Client: Which surface does this 90-residue minibinder cover on its target, a Pseudomonadota protein of the polyketide cyclase / dehydrase and lipid transport family?

Target: MQSSERSTVKGEERQDSMPHGKSPQRFYQHRAAVVVDIAVDPATLFEHLDDQAKLASHMMQSSAMMAGSSMKFTFDHDRGRMLGSRIGMHGKVLGLSLELSEIVTERDPPRRKAWETEGVPRLLVIGAYRMGFDIAPQGLGSRLTVFIDYDLPNWPWRLLGLIPGRAYARWCTRSMANDAAHTFAA

Starting binder: NNLKEYVDDNDPEIRDFLPYDEEMVDLFDEMAEKNGGASSWALGHPFLFADDAAAFKVAETTDIEGLNKEEIKAVLSAIIAILRAMLDAQ

Modelled complex:
């Protein structure tokens, strides 16, 4: 039995009046997130981030890095814009074969979208993940949070696996946030 | 404009390795740049595979169970150097 007056004080946290942050997915070992303010309304920002097929089309117009490689994205009928939509990625990058499948697990325009790996990804840098974003109104603009929850691959070394995976997760979230910030720069 | 990051910092030993973390982020940016804007592809679909990547083969051939922090840093430096050499050869 510990100091019961401490528990009384702790019961005064009122963040629970708006249940949020609860993730319905399984727990992932690690998380990276980025928050940035964007000078555009939430609906416009969501439309930009939600159009993953348009973002994928830029890959088709560049061949400098792809001269010995090929990457193909496959979209189901819903093209990543419906709950349960699947997004496939396959091909070769730097001579290594890649195959990855994702499913949209959460979509609540204009506030939130998330997708996660389906099946067992075989990636060296990170393992299974859930990635997504949250948009909150901020004056006339938006506050964007981009996040990734991820497991490390089955590395034999704890710190050696942690650093590259951490860096990659940071890069992924920063890249998405920076794209949005650049697209809507005043 | 002011991008604020939140990352898992639960392991106090991570602080000694933050410079390697930053170096790898820079490396990933350079890889995306050389891919002609394909960074948009990585934005919502994180991937990196290296089953055959020479850099990670170096880490696999090293007995890591007895490594101290300085030895771990040396392995991370070697991995980064090999990845940069692969990037520069493209």
């Amino acid at each position: 039995m510990q100091s019961s007056e401490r528990s009384t004080v702790k019961g005064e946290e009122r963040q629970d009046s708006m249940p949020h942050g609860k993730s319905p997915q399984r727990f992932y070992q690690h998380r990276a997130a980025v928050v940035v303010d964007i000078a555009v309304d939430p609906a416009t920002l969501f439309e930009h981030l939600d159009d993953q097929a348009k973002l994928a089309s830029h890959m088709m117009q560049s061949s400098a890095m792809m001269a010995g490689s090929s990457m193909k994205f496959t979209f189901d009928h819903d093209r990543g814009r419906m709950l349960g939509s699947r997004i496939g990625m396959h091909g070769k990058v730097l001579g290594l074969s890649l195959e990855l499948s994702e499913i949209v697990t959460e979509r609540d325009p204009p506030r939130r979208k998330a997708w996660e790996t389906e099946g067992v990804p075989r990636l060296l840098v990170i393992g299974a993940y859930r990635m997504g974003f949250d948009i909150a109104p901020q004056g006339l603009g938006s506050r964007l949070t981009v996040f990734i929850d991820y497991d490390l691959p089955n590395w034999p070394w704890r710190l050696l696996g942690l650093i590259p995976g951490r860096a990659y997760a940071r890069w992924c979230t920063r890249s998405m946030a920076n794209d949005a910030a650049h697209t809507f720069a005043a | 404009n002011n991008l604020k990051e939140y990352v898992d910092d639960n392991d106090p030993e991570i602080r000694d390795f933050l410079p390697y973390d930053e170096e790898m982020v820079d490396l990933f940016d350079e890889m995306a740049e050389k891919n002609g804007g394909a960074s948009s592809w990585a934005l919502g679909h994180p991937f990196l595979f290296a089953d055959d990547a020479a850099a990670f083969k170096v880490a696999e051939t090293t007995d890591i169970e007895g490594l101290n922090k300085e030895e771990i840093k040396a392995v991370l430096s070697a991995i980064i150097a090999i990845l940069r050499a692969m990037l520069d050869a493209q």

Consultant: It covers a strand edge at target A33 and V35, a helix bearing R166, R170 and W171, and a hydrophobic cleft around F73 and Y168. All structures and binding effects here are computed and would need checking by experiment. Each variant is built on the incumbent, the best design so far.

Client: I only have budget for variants that improve binding. Does W41Q with P46I qualify?

Consultant: It doesn't; predicted binding falls sharply. In the binder's second helix, W41 contacts target A56, M59 and F73, while P46 nestles among I126, Y129 and Y168. The variant has no reliable pose, and neither edit can be blamed alone.

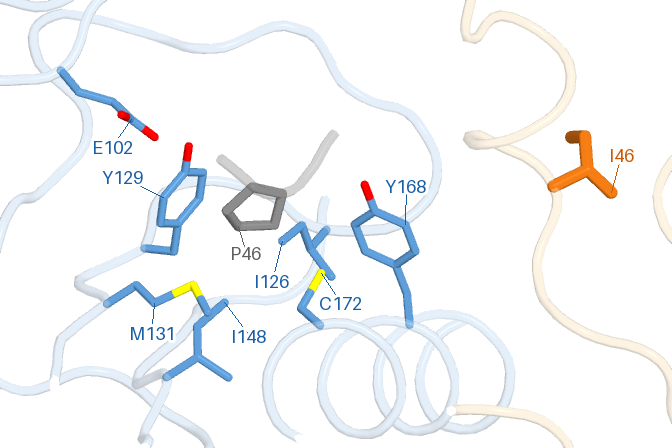
P46I is overlaid on the earlier pose near target I126, Y129 and Y168, with the old side chain gray, the new orange and target residues blue. The close-ups each come from a single predicted structure, whose polar contacts are dashed; the text follows the consensus of the predictions, so the two can differ.

Client: Is binding preserved, improved, or reduced following D9S with F56W?

Consultant: Greatly reduced, by prediction. Binder loop residue D9 pairs with target R166, and second-helix F56 rests against target L124 and V125. Lost charge or added bulk could matter, but the variant cannot be placed confidently.

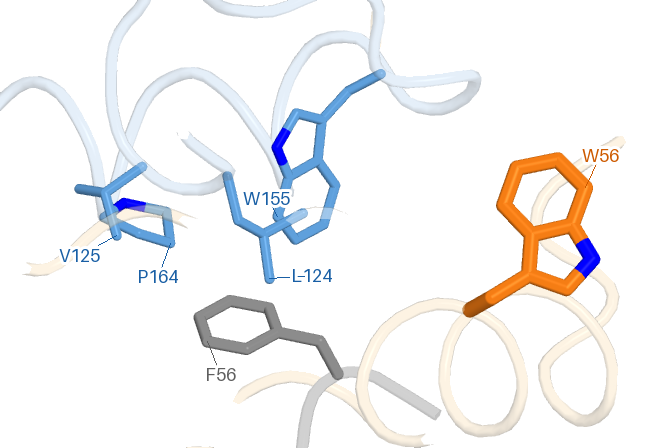
F56W is overlaid on the earlier pose near target L124 and V125.

Client: Tell me whether the E5L, W41F variant gains or loses affinity.

Consultant: It loses predicted affinity. Binder strand position 5 trades a salt bridge with target R170 for contact with V34. Phenylalanine at 41 meets target W171 instead of A56, M59 and F73. Either loss could contribute.

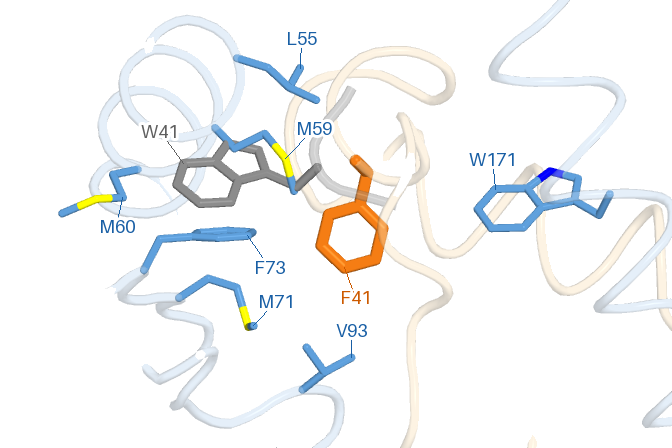
W41F is shown with target M59, F73 and W171.

Client: Does S40N with G44W weaken the interaction?

Consultant: Yes, the modelled interaction is far weaker. In the second helix, binder S40 grazes target L55 and D179, and G44's backbone hydrogen-bonds to target W115. Tryptophan may not fit in glycine's place, though no dependable pose confirms that.

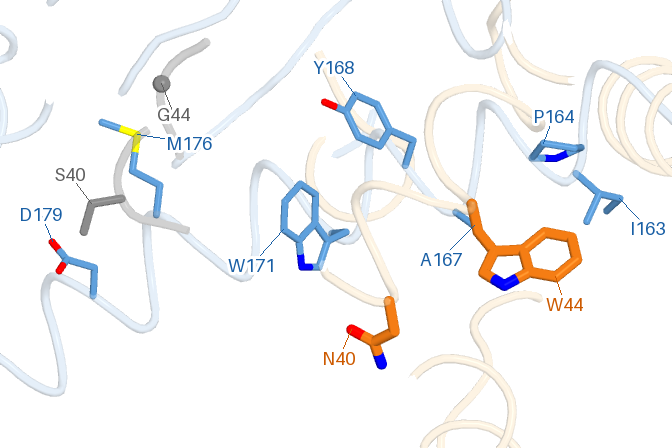
G44W and S40N are overlaid on the earlier pose near target Y168, W171 and D179.

Client: Does the D29W, W41V variant show enhanced affinity over the incumbent?

Consultant: No, predicted affinity is greatly diminished. First-helix D29 hydrogen-bonds to target W171. The edits remove that acceptor and shrink binder W41, both plausible costs, but the new pose is uncertain.

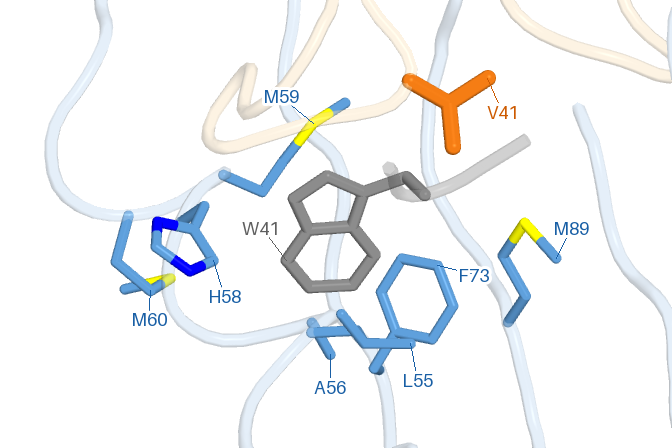
W41V is overlaid on the earlier pose near target A56, M59 and F73.

Client: Does D21E earn a place in my budget?

Consultant: It does; predicted binding goes up, making it the incumbent. Either acid at this first-helix position pairs with target R166 and R170. Elsewhere, binder E13 gains a salt bridge to target R158 and binder D8 a hydrogen bond to target R31, while binder D9 loses its bridge. Glutamate's longer reach may permit that adjustment.

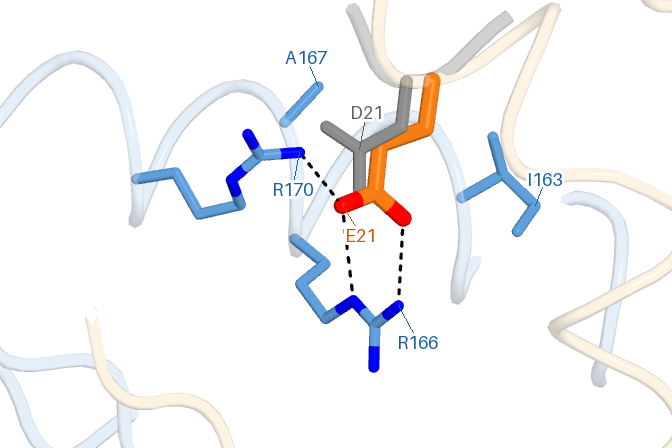
D21E is shown with target R166, A167 and R170.

Client: Do D8F and E22D preserve, improve, or reduce binding?

Consultant: They preserve predicted binding, so the incumbent stays. Binder loop position 8 exchanges target H30 for packing against R31 and A32, keeping its backbone pairing with R31. The shorter acid at binder 22 still reaches target R170.

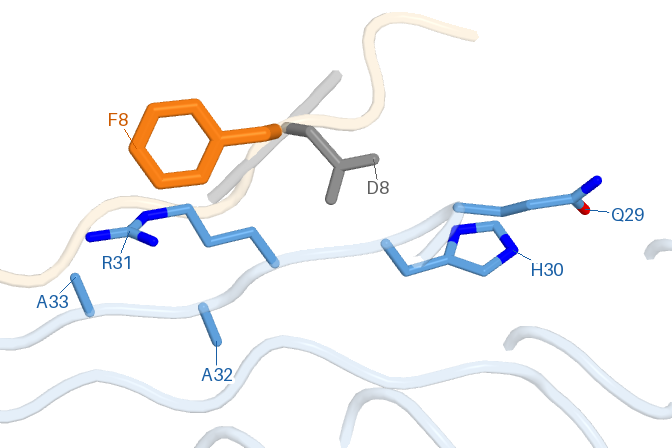
D8F is shown with target H30, R31 and A32.

Client: Does A42E with F56Q gain or lose affinity?

Consultant: Neither; computed affinity is about unchanged. Second-helix position 42 moves from target W171 to M59, and position 56 gives up its hydrophobic contacts, including target L124 and W155. The pose shifts, which may compensate.

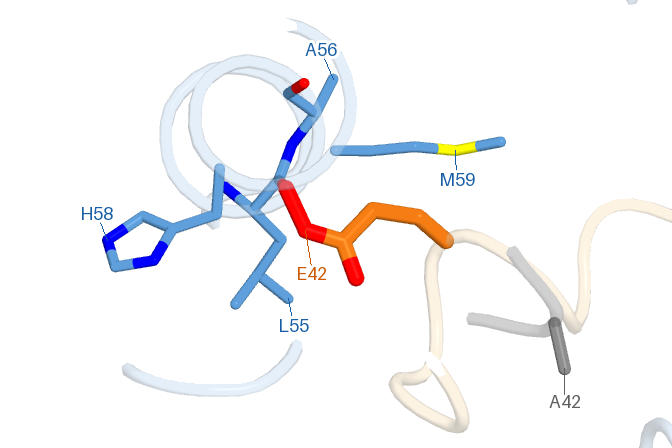
A42E is shown near target H58 and M59, with the old binder overlaid on the new pose.

Client: Does A38N with P46W weaken the interaction?

Consultant: No, the modelled interaction is essentially unaffected. Binder loop residue N38 meets target H58, while W46 leaves proline's pocket for target V93. The binder shifts, perhaps making room for the larger ring.

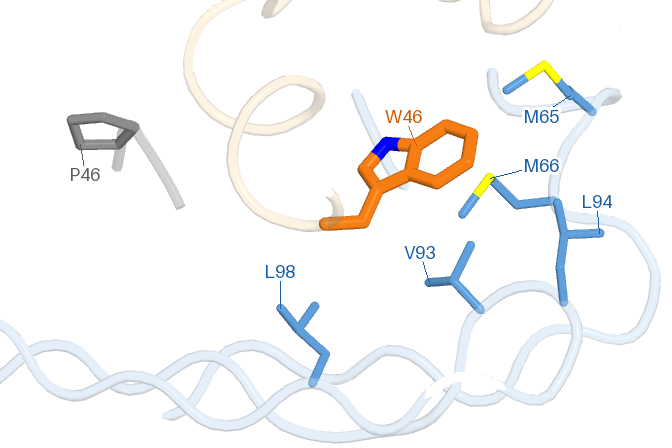
P46W is shown near target M66 and V93, with the old binder overlaid on the new pose.

Client: Does L43V with K57Q enhance affinity over the incumbent?

Consultant: No, predicted affinity is comparable. Second-helix position 43 swaps target L55 for M131 and M176, apparently an even hydrophobic trade. Binder position 57 has no lasting contact either way.

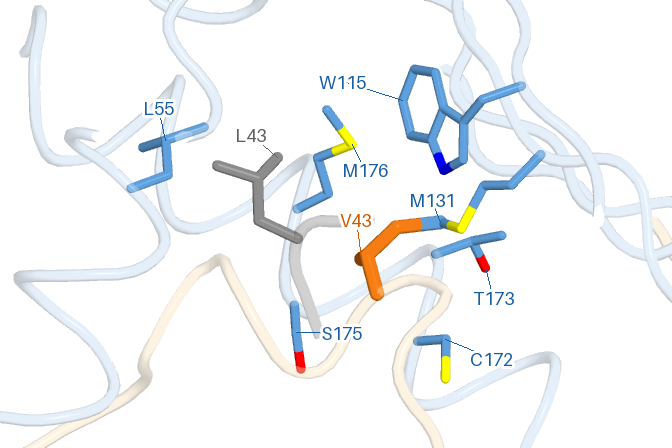
L43V is shown with target L55, M131 and M176.

Client: If I pay only for better binding, does I14V qualify?

Consultant: It doesn't; predicted binding is flat. First-helix I14 lies against target L162 and R166, which the smaller valine only brushes. New contacts from binder F49 to target L98 and L123 may offset that.

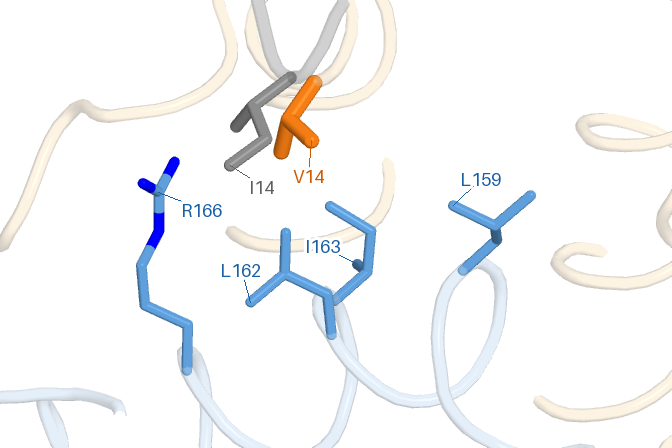
I14V is shown with target L162, I163 and R166.

Client: Is binding preserved, improved, or reduced following E21D with D51G?

Consultant: Improved, by prediction, and both edits carry forward. Binder position 21 keeps both salt bridges, and second-helix position 51, previously without steady contact, now skims target V125. The pose shifts, and binder D9 regains target R166. Since aspartate at 21 is the poorer choice in the earlier comparison, removing a charge near hydrophobic surface at 51 may be what helps, but no variant isolates it.

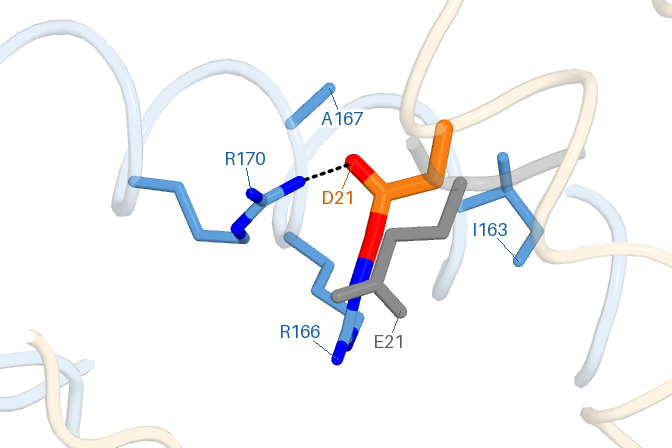
E21D is shown with target R166, A167 and R170.

Client: Tell me whether D21E with P46I gains or loses affinity.

Consultant: It gains predicted affinity and becomes the incumbent. Binder E21 holds the same arginines, although E5 and D9 lose their bridges. In the shifted pose, binder P46 faces target M59 and M71, and isoleucine adds M66. That flexible, greasy patch may suit isoleucine. Its poor showing alongside W41Q involves a different setting, and here the two edits' shares cannot be separated.

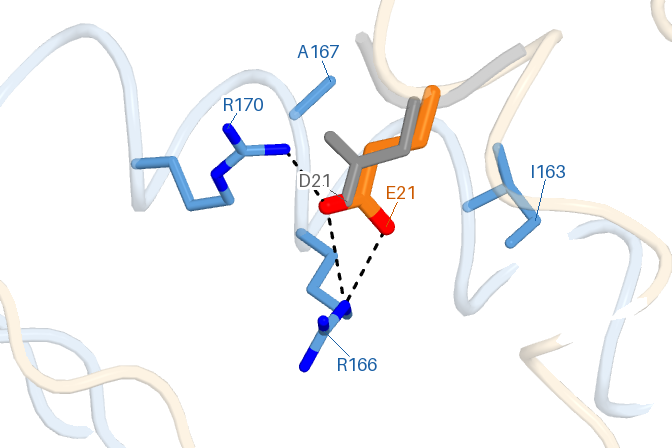
D21E is shown with target I163, R166 and R170.

Client: Does W41Q alone weaken the interaction?

Consultant: Yes, it weakens the predicted interaction. Binder W41 fills a pocket that includes target F73, F75, I87 and W115, whereas glutamine contacts only L55 and M176. A smaller, polar side chain probably leaves that pocket underfilled, and the incumbent keeps tryptophan.

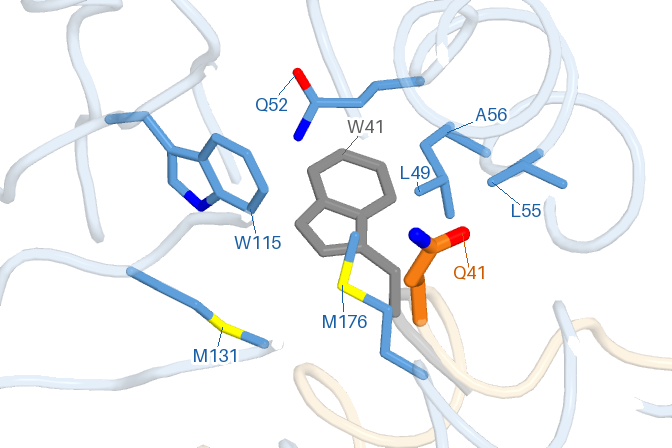
W41Q is shown with target L55, W115 and M176.

Client: Does the V25I, A38Y variant show enhanced affinity?

Consultant: No, computed affinity is comparable. First-helix I25 adds target R170, and binder Y38 adds target M59, M65 and a hydrogen bond to S63. However, binder F28 loses target A167 and Y168, possibly cancelling those gains.

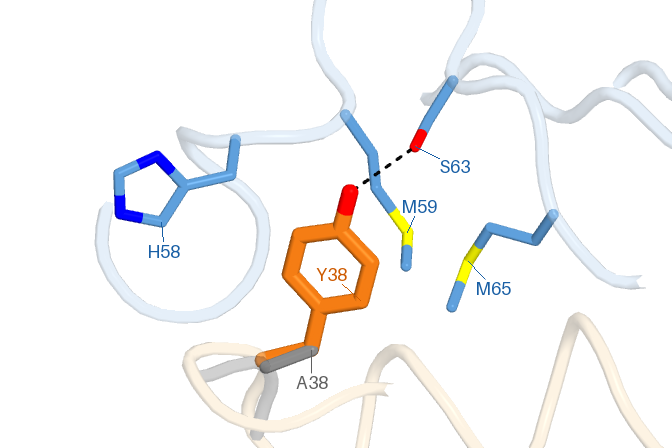
A38Y is shown with target H58, M59, S63 and M65.

Client: Does D9P with E22S qualify for my budget?

Consultant: It doesn't; expected binding stays level. Binder position 9 only grazes target R166 either way. Serine at 22 loses the salt bridge to target R170, but binder E5 picks one up, perhaps standing in.

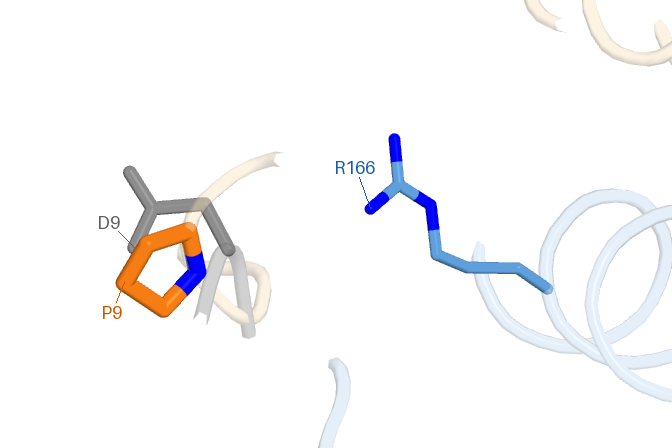
D9P is shown with target R166.

Client: Which design is best overall?

Consultant: The one carrying D21E, P46I and D51G, predicted to bind far better than the start, with a confidently modelled interface.

Its sequence: NNLKEYVDDNDPEIRDFLPYEEEMVDLFDEMAEKNGGASSWALGHIFLFAGDAAAFKVAETTDIEGLNKEEIKAVLSAIIAILRAMLDAQ

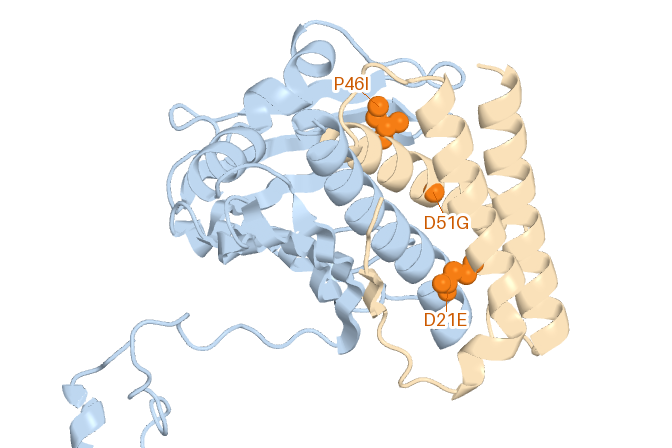
The final complex shows the target pale blue, the binder pale orange, and the D21E, P46I and D51G changes as orange spheres.

Client: What does this target want from a binder?

Consultant: The predictions favor a hydrophobic second helix in the cleft. Tryptophan at binder 41 has the clearest support, since every variant replacing it fares worse. Nearby, binder I46 meets target methionines, F49 lies against target M89 and L100, and the best design has glycine at 51.

Outside the cleft, they favor an acid at binder 21 for target R166 and R170, with glutamate ahead when compared alone. The model also keeps backbone pairing from binder K4, Y6 and D8 to the target strand, and binder F28 against target Y168 and W171.

They argue against shrinking binder W41 and, less specifically, against the pairs S40N with G44W and D9S with F56W. Extra contacts at binder 25 and 38 bring no predicted gain together, so judge each edit by what the whole interface keeps.